# Reshaping a nanobody for a mixed surface on ribonuclease HII

A surface that mixes oily and charged groups poses a chemical problem: a binder must cover the former without stripping water from the latter and leaving them unpartnered. The site considered here, on ribonuclease HII from Caldicellulosiruptor bescii, is such a surface, built from helices, strands and loops. The binder is a 114-residue nanobody.

Target sequence: MRLSEDENYFEIEEKLLNEGYRFICGVDEAGRGPLAGPVFAAAVVMDRKRIIEGVRDSKKLTPKKREKLFEEIIKESIAYSVAMVDSKVIDEININNATFLAMKNAIENLKIEPDIVLVDGYKIPNLGFNQRAIIKGDRKSYSIACASILAKVSRDRYIVEISSKYPLYKFEKHKGYGTKEHIEILQKYGPCEIHRISFLKNILSL

Starting nanobody: QVQLVESGGGLVQVGGSLRLSCVVSGSTDFIIQAGWYRQAPGKRREMVADINIPPDYEYAGSVKGRFTISRDNAKKTSYLQMNNVKPEDTGVYYCRLMTNGRYWGQGTQVTVSS

A model of the two together, with the target as the first chain:
Amino acid sequence: MRLSEDENYFEIEEKLLNEGYRFICGVDEAGRGPLAGPVFAAAVVMDRKRIIEGVRDSKKLTPKKREKLFEEIIKESIAYSVAMVDSKVIDEININNATFLAMKNAIENLKIEPDIVLVDGYKIPNLGFNQRAIIKGDRKSYSIACASILAKVSRDRYIVEISSKYPLYKFEKHKGYGTKEHIEILQKYGPCEIHRISFLKNILSL
Amino acid sequence: QVQLVESGGGLVQVGGSLRLSCVVSGSTDFIIQAGWYRQAPGKRREMVADINIPPDYEYAGSVKGRFTISRDNAKKTSYLQMNNVKPEDTGVYYCRLMTNGRYWGQGTQVTVSS
């Protein structure tokens, strides 16, 4: 019998614990799609003794719920780390490689060594830890879902913080995503320092 | 290239204060994590203080209440304010920053004298 995602999204972690793994790290990114700003990644090792309720794909949560869960995840985690890769590096090495770099930096900065890393999507090249890539991992893994919230909230906070340096673009509203308003400003005034120039060829050629 | 430059080290008397600075140069606009580590002669490098987003602060037990870490992204700088210093605080202090990557400074000497 297949269990619903809501009833059993800790199943992967339970299986790994039964296999003898102790420090299970979830890794996810935020901000692959925006036209501006960095891509973020978070790595987190959660305590098996305390499961936080309501942890889900971060994009389905309200901002208020995400902020509350963010604080709970940090409090209950054994270890966590957040990393980013800025738009200049994204332009140099592309978004896929920038995302892997952010994830690798987050994992390698953990204050404990994970026994296994659960990665949302695809395996991270040249990682010195056991890893398992899980397609749609934020819906299937509790650990990845926690990482998803950490990455999303951290990126949103970063974007709001720097938005005052670039008030014309109103980054606090759209977080750098290609909304109609954002694209219109880009076409009229051009990009600023945090724009991903490699993402803008079609938009600016119009 | 990204380069970290520590400053503010030197000689300080027991019970005094010292402020270390770590300035990042190169192509980065934001310090996401800052840390200060120290190494006394013959000992392992140890974490002294750390700050991460959201801010989340961590201090070694031996410096808690006496040292304060901060960062100023407008100046691309991390600070360690050292108050009420003790002889055991003597060592080389290394700045560690996370931006687009993880970077270490070359270290600055702090010597606490009576």

All structures and outcomes are computed, not measured, with each change judged from a predicted interface. Numbering runs sequentially along each chain and follows no antibody scheme. The starting nanobody has no reliably predicted binding position, and each candidate is built on and compared with the best design so far.

## 1. D56L and T99Y

With D56L and T99Y, predicted affinity is sharply up. The nanobody now settles on the target, with Leu56 in CDR2 against the target's Phe70 and Ile74. Tyr99 in CDR3 rests on the target's Met84 and Asp86 and hydrogen-bonds to the latter. Both offer more nonpolar surface than their predecessors, though the credit cannot be divided. This candidate becomes the best design so far.

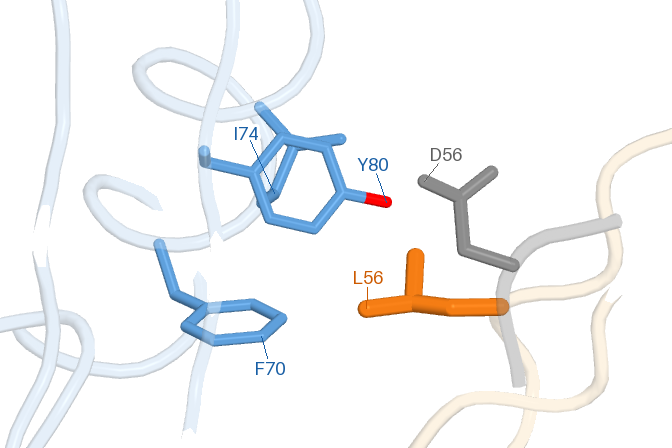
D56L near the target's Phe70, Ile74 and Tyr80, with the old side chain gray, the new one orange and target residues blue. Each close-up shows one of several predicted models, with close polar atoms joined by dashes; the text goes by what most predictions agree on, which may be fewer bonds.

## 2. G101P

Affinity following G101P is predicted to fall steeply. Gly101 in CDR3 only grazes the target's Asn105, yet with proline no dependable complex emerges. Proline restricts the backbone and lacks an amide hydrogen, so it may disrupt the loop's shape. Glycine stays.

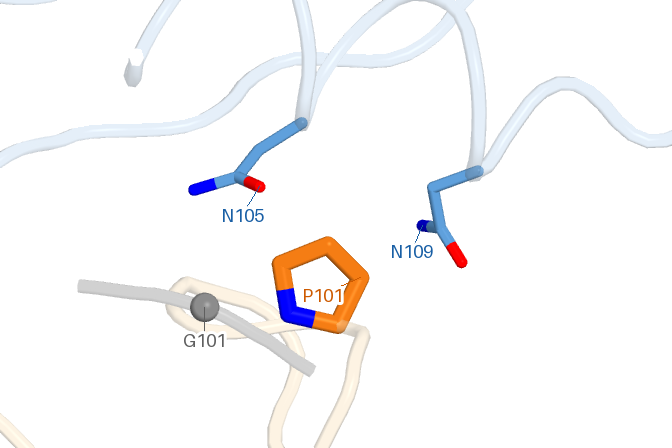
G101P, overlaid on the earlier design's pose, beside the target's Asn105 and Asn109.

## 3. F30V

In this model, F30V leaves binding no better or worse. Phe30 in CDR1 lies against the target's Tyr158, Glu161 and Ile162. Valine loses Tyr158 but keeps the others, while the binder's Asp29 reaches Ile162. A small hydrophobic residue seems adequate, but the change is not kept.

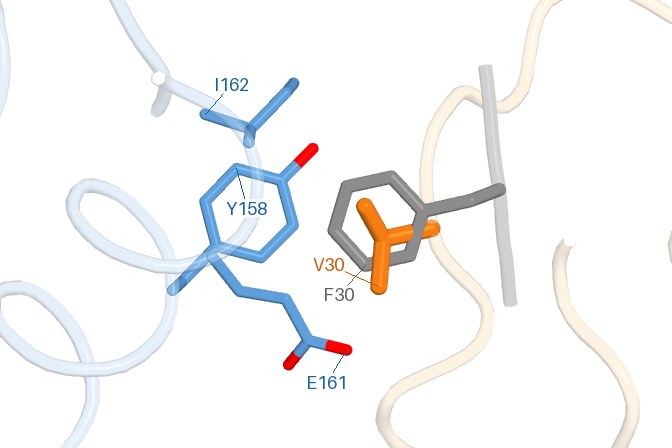
F30V with the target's Tyr158, Glu161 and Ile162.

## 4. I53F

With I53F included, the binder is expected to track the best design so far closely. In CDR2, Ile53 contacts the target's Phe40, Val82 and Ser154, whereas phenylalanine meets Arg157 and Tyr158. The binder's Pro54 also settles against Phe70 and Arg157. The exchange of contacts appears even, and isoleucine remains.

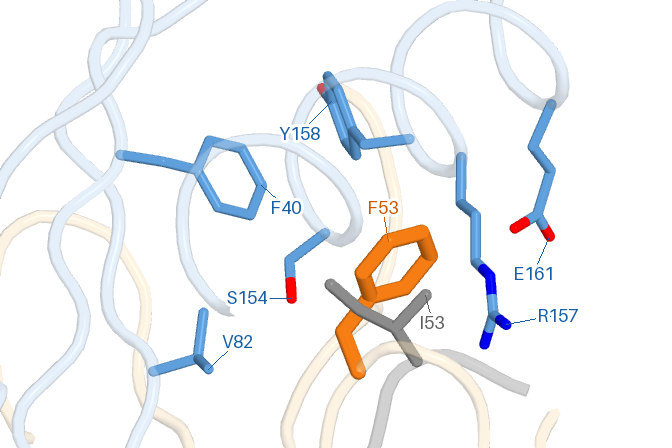
I53F among the target's Phe40, Val82, Ser154, Arg157, Tyr158 and Glu161.

## 5. Q33F and P54Q

For Q33F with P54Q, computed affinity is far down, and the binding position becomes uncertain. Gln33 in CDR1 had hydrogen-bonded to the backbone of the target's Val82, which a phenylalanine side chain cannot do. Pro54 in CDR2 had bonded through its own backbone to the target's Arg157. Either change could be responsible, and both are discarded.

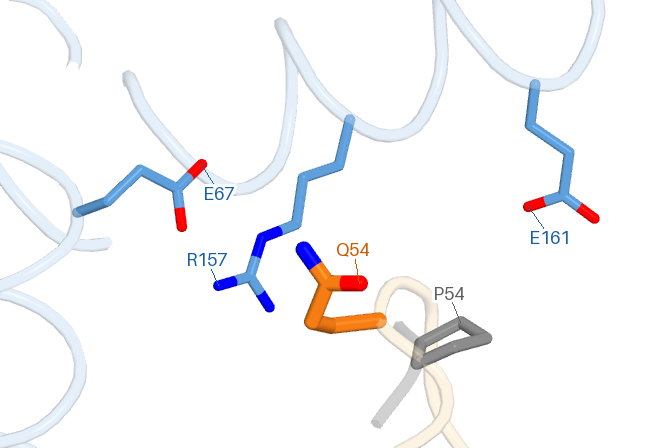
P54Q, overlaid on the earlier design's pose, near the target's Glu67, Arg157 and Glu161.

## 6. I32L

Affinity following I32L is predicted to hold steady. This CDR1 residue keeps its contact with the target's Tyr158 and trades Met84 for Phe40. Rearranging a hydrocarbon of the same size apparently adds little, so Ile32 is retained.

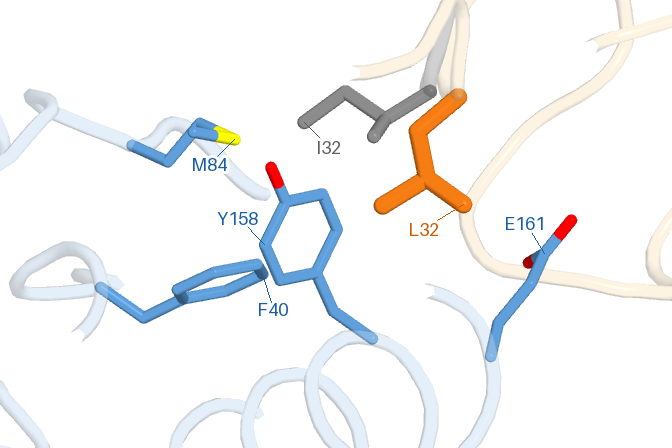
I32L with the target's Phe40, Met84, Tyr158 and Glu161.

## 7. F30D

In this model, F30D leaves the binder much worse at binding. Aspartate forms a salt bridge to the target's Lys165 but gives up the packing on Tyr158, Glu161 and Ile162. Elsewhere, the binder's Met98 and Arg102 pick up contacts, and its Asp29 nears the target's like-charged Asp86. An ion pair probably cannot repay the lost nonpolar cover, and the candidate is dropped.

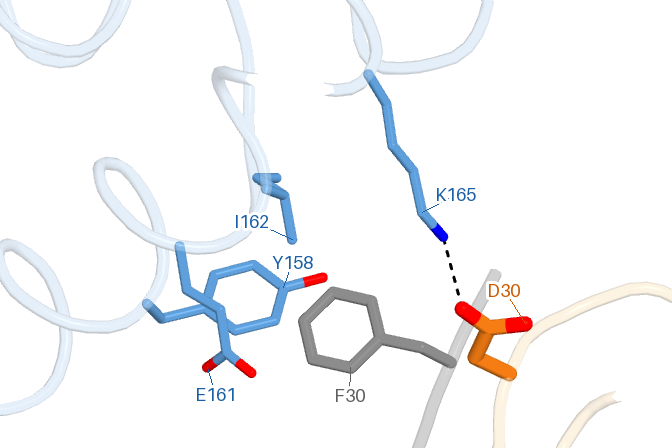
F30D with the target's Tyr158, Glu161, Ile162 and Lys165.

## 8. R102I

With R102I included, the binder should roughly match the best design so far in predicted affinity. Arg102 in CDR3 hydrogen-bonds to the target's Asn109 and the backbone of Glu108. Isoleucine simply leans on Asn109, while the binder's Met98 gains Ala83. Those hydrogen bonds look replaceable, but without a gain arginine stays.

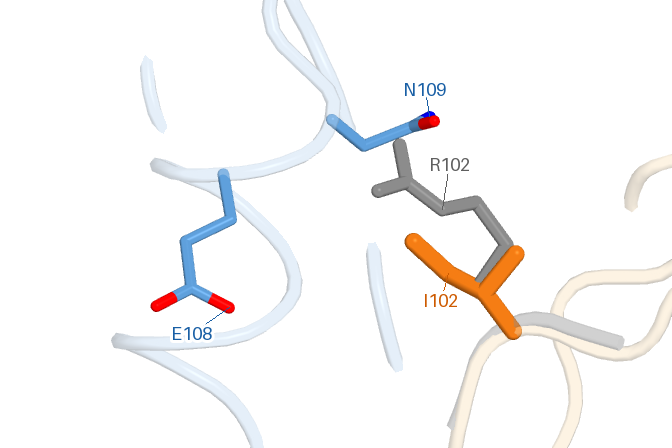
R102I beside the target's Glu108 and Asn109.

## 9. I53V and G101P

For I53V with G101P, predicted affinity is sharply down. No trustworthy complex remains to show whether valine keeps isoleucine's contacts with the target's Phe40, Val82 and Ser154. G101P does comparable damage alone, so this says little about Val53. Neither change is kept.

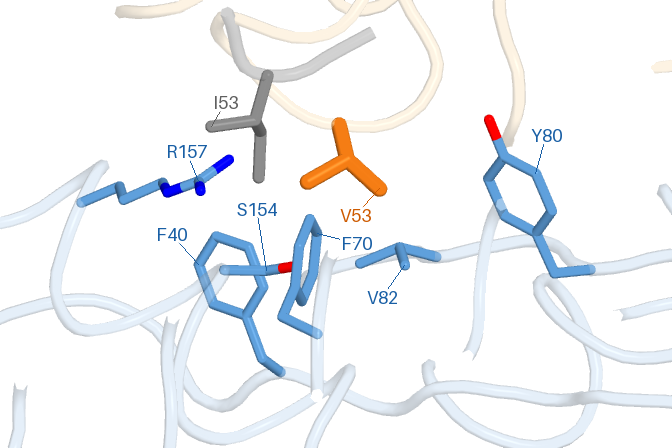
I53V among the target's Phe40, Phe70, Tyr80, Val82, Ser154 and Arg157.

## 10. N100T

Affinity following N100T is predicted to drop greatly, and the complex is no longer well defined. Asn100 in CDR3 pairs backbone to backbone with the target's Met84, hydrogen-bonds to Asp86 and its backbone, and touches Val89. Its own backbone also bonds to Asn105. Threonine, branched and lacking the side-chain amide, probably cannot reproduce this network. Asparagine stays.

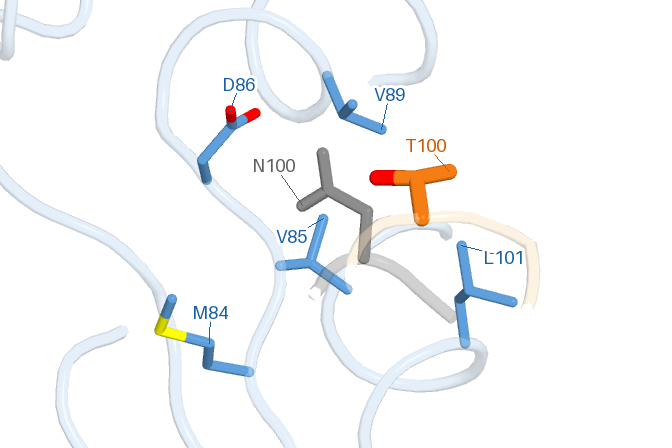
N100T near the target's Met84, Val85, Asp86, Val89 and Leu101.

## 11. L56V and E58D

In this model, L56V and E58D together leave binding about the same. Both shorten CDR2 side chains. Val56 only brushes the target's Ile74 and Tyr80, where leucine rested on Phe70 and Ile74, and Asp58 loses glutamate's salt bridge to the target's Lys111. Neither original interaction seems essential, though the changes are not adopted.

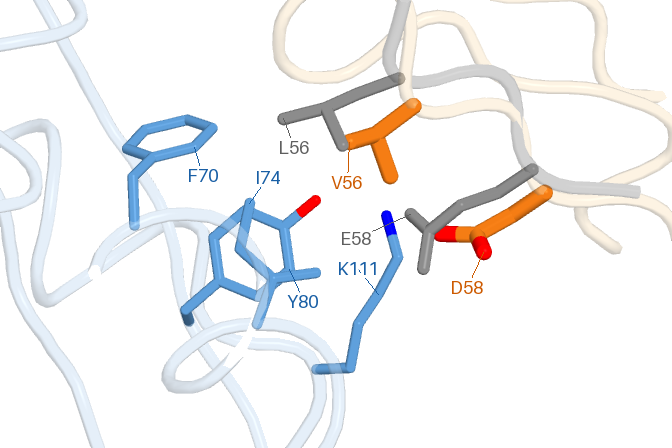
L56V and E58D with the target's Phe70, Ile74, Tyr80 and Lys111.

## 12. Y99V

With Y99V included, the binder is expected to fall far short of the best design so far. Without tyrosine's packing on the target's Met84 and hydrogen bond to Asp86, it finds no reliable position. Valine resembles the original threonine in shape, which suggests that the large ring, its hydroxyl or both matter. Tyr99 remains.

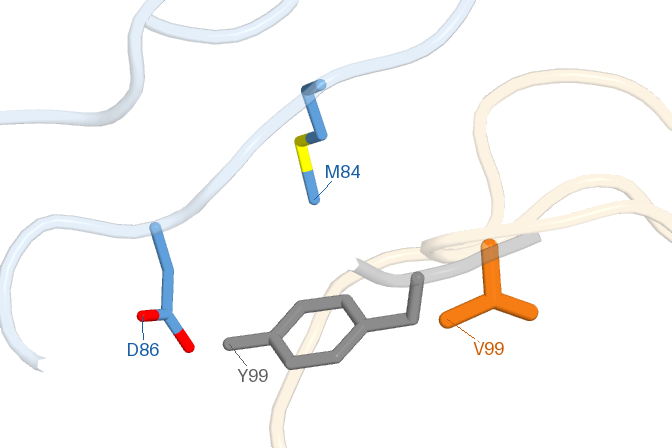
Y99V beside the target's Met84 and Asp86.

## 13. Y99E and R102Y

For Y99E with R102Y, computed affinity is far down. Glu99 replaces tyrosine's favorable contacts with a negative charge beside the target's Asp86. Tyr102 still engages the target, bonding to the backbone at Asn105 and touching Asn109. Position 99 is the likelier cause, although neither change is tested alone. Both are set aside.

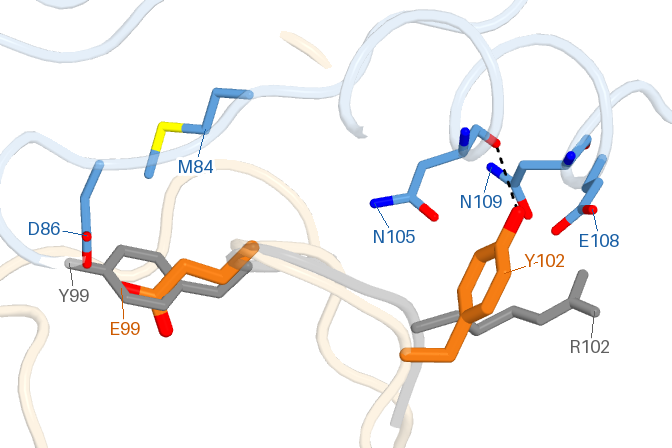
Y99E and R102Y with the target's Met84, Asp86, Asn105, Glu108 and Asn109.

## 14. M98T

Affinity following M98T is predicted to decrease greatly. Met98 in CDR3 lies against the target's Asn109, while threonine makes only glancing contact with Ala83, Asn105 and Asn109. Methionine's long, flexible side chain may fill space that threonine cannot, and it is retained.

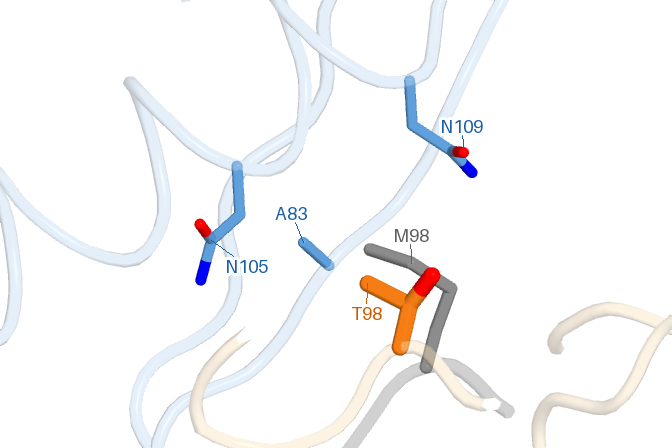
M98T near the target's Ala83, Asn105 and Asn109.

## 15. P54N

In this model, P54N neither helps nor harms binding. Asparagine, like proline, hydrogen-bonds to the target's Arg157, and it adds contact with Phe70, while the binder's Asn52 bonds to Tyr80. In return, the binder's Leu56 leaves Phe70 and Ile74, and framework Arg71 loses its salt bridge to Glu161. These shifts seem to cancel, and proline stays.

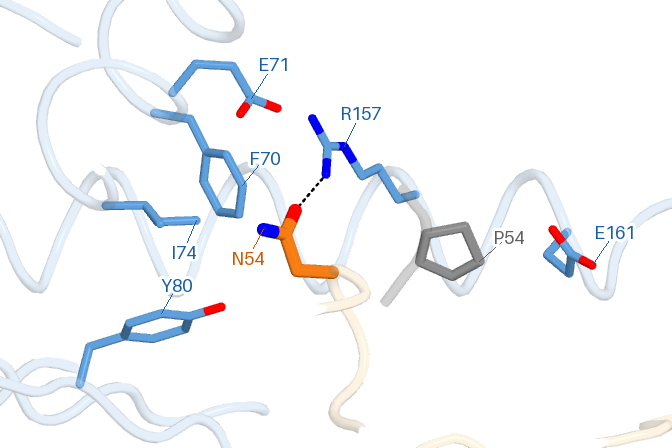
P54N among the target's Phe70, Glu71, Ile74, Tyr80, Arg157 and Glu161.

## 16. N100D

With N100D included, the binder is expected to underperform the best design so far by a wide margin. No dependable complex forms. Aspartate keeps asparagine's shape but swaps a hydrogen-bond donor for a negative charge next to the target's Asp86. Together with N100T, this points to a need for the amide, so Asn100 is kept.

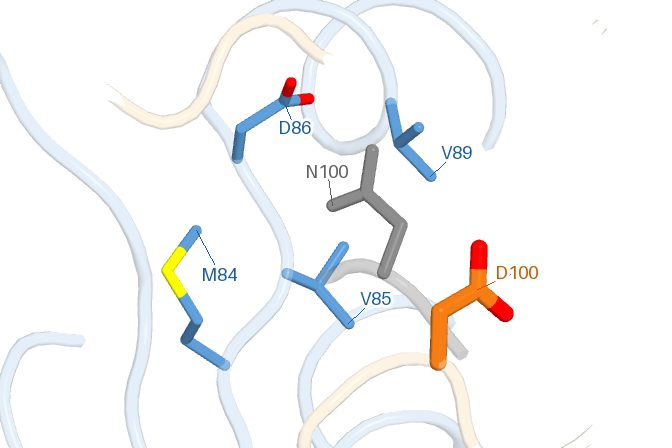
N100D, overlaid on the earlier design's pose, near the target's Met84, Val85, Asp86 and Val89.

## 17. F30L

With F30L, predicted affinity is up. Leucine touches the same target residues as phenylalanine: Tyr158, Glu161 and Ile162. The binder's Asp29 gains Ile162, as it does with valine, but also nears the like-charged Asp86. These contacts do not clearly explain the gain; leucine may simply fit better than either residue. This becomes the best design so far.

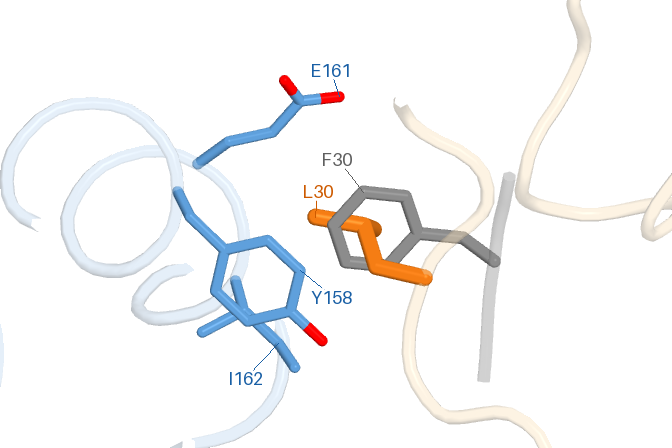
F30L with the target's Tyr158, Glu161 and Ile162.

## 18. I32F

Affinity following I32F is predicted to increase. In the Leu30 background, Ile32 touches only the target's Tyr158, whereas phenylalanine also reaches Phe40 and Arg157. The binder's Ile53 gains Phe70 and Tyr80, while Asp29 leaves Ile162. Since leucine reaches Phe40 without benefit, the ring's broader coverage plausibly matters. The change is carried forward.

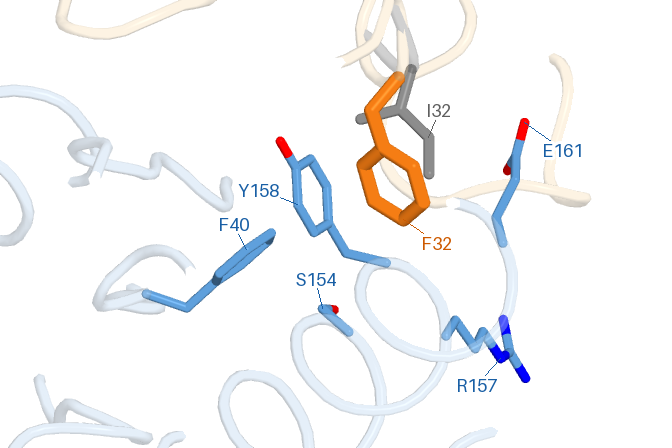
I32F among the target's Phe40, Ser154, Arg157, Tyr158 and Glu161.

## The resulting design and what the target favors

The best design overall carries F30L, I32F, D56L and T99Y. Its interface is confidently modelled, and its predicted binding is far better than that of the start.

Final nanobody: QVQLVESGGGLVQVGGSLRLSCVVSGSTDLIFQAGWYRQAPGKRREMVADINIPPLYEYAGSVKGRFTISRDNAKKTSYLQMNNVKPEDTGVYYCRLMYNGRYWGQGTQVTVSS

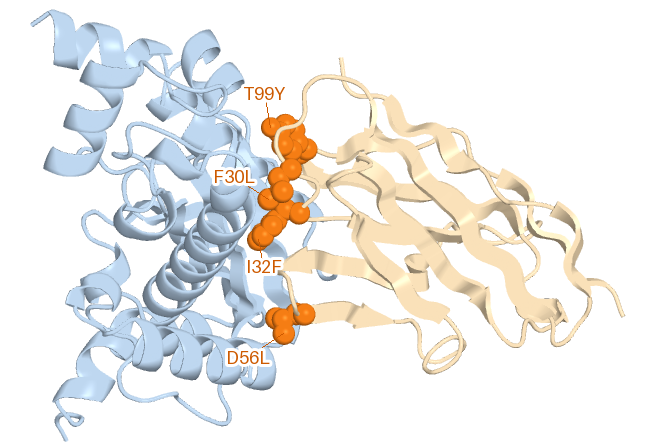
The final complex, with the target pale blue, the binder pale orange and side chains that differ from the start as orange spheres.

The predictions favor a precisely matched CDR3 at the target's Met84 and Asp86. Binder position 99 does best with tyrosine, which both packs and hydrogen-bonds, and position 100 with asparagine's neutral amide. On either side, they favor long Met98 and flexible Gly101.

CDR1 covers the nonpolar patch around the target's Tyr158, preferably with medium-sized leucine at binder position 30 and an aromatic ring at 32. Gln33 is prudently kept for its bond to the target's backbone, though it is never changed alone. Binder positions 53, 54, 56, 58 and 102 tolerate some substitution, and the salt bridges from Glu58 and Arg71 appear dispensable.

The predictions argue against acidic side chains at binder positions 30 and 100, and probably 99, against short, branched residues at 98 through 100, and against proline at 101.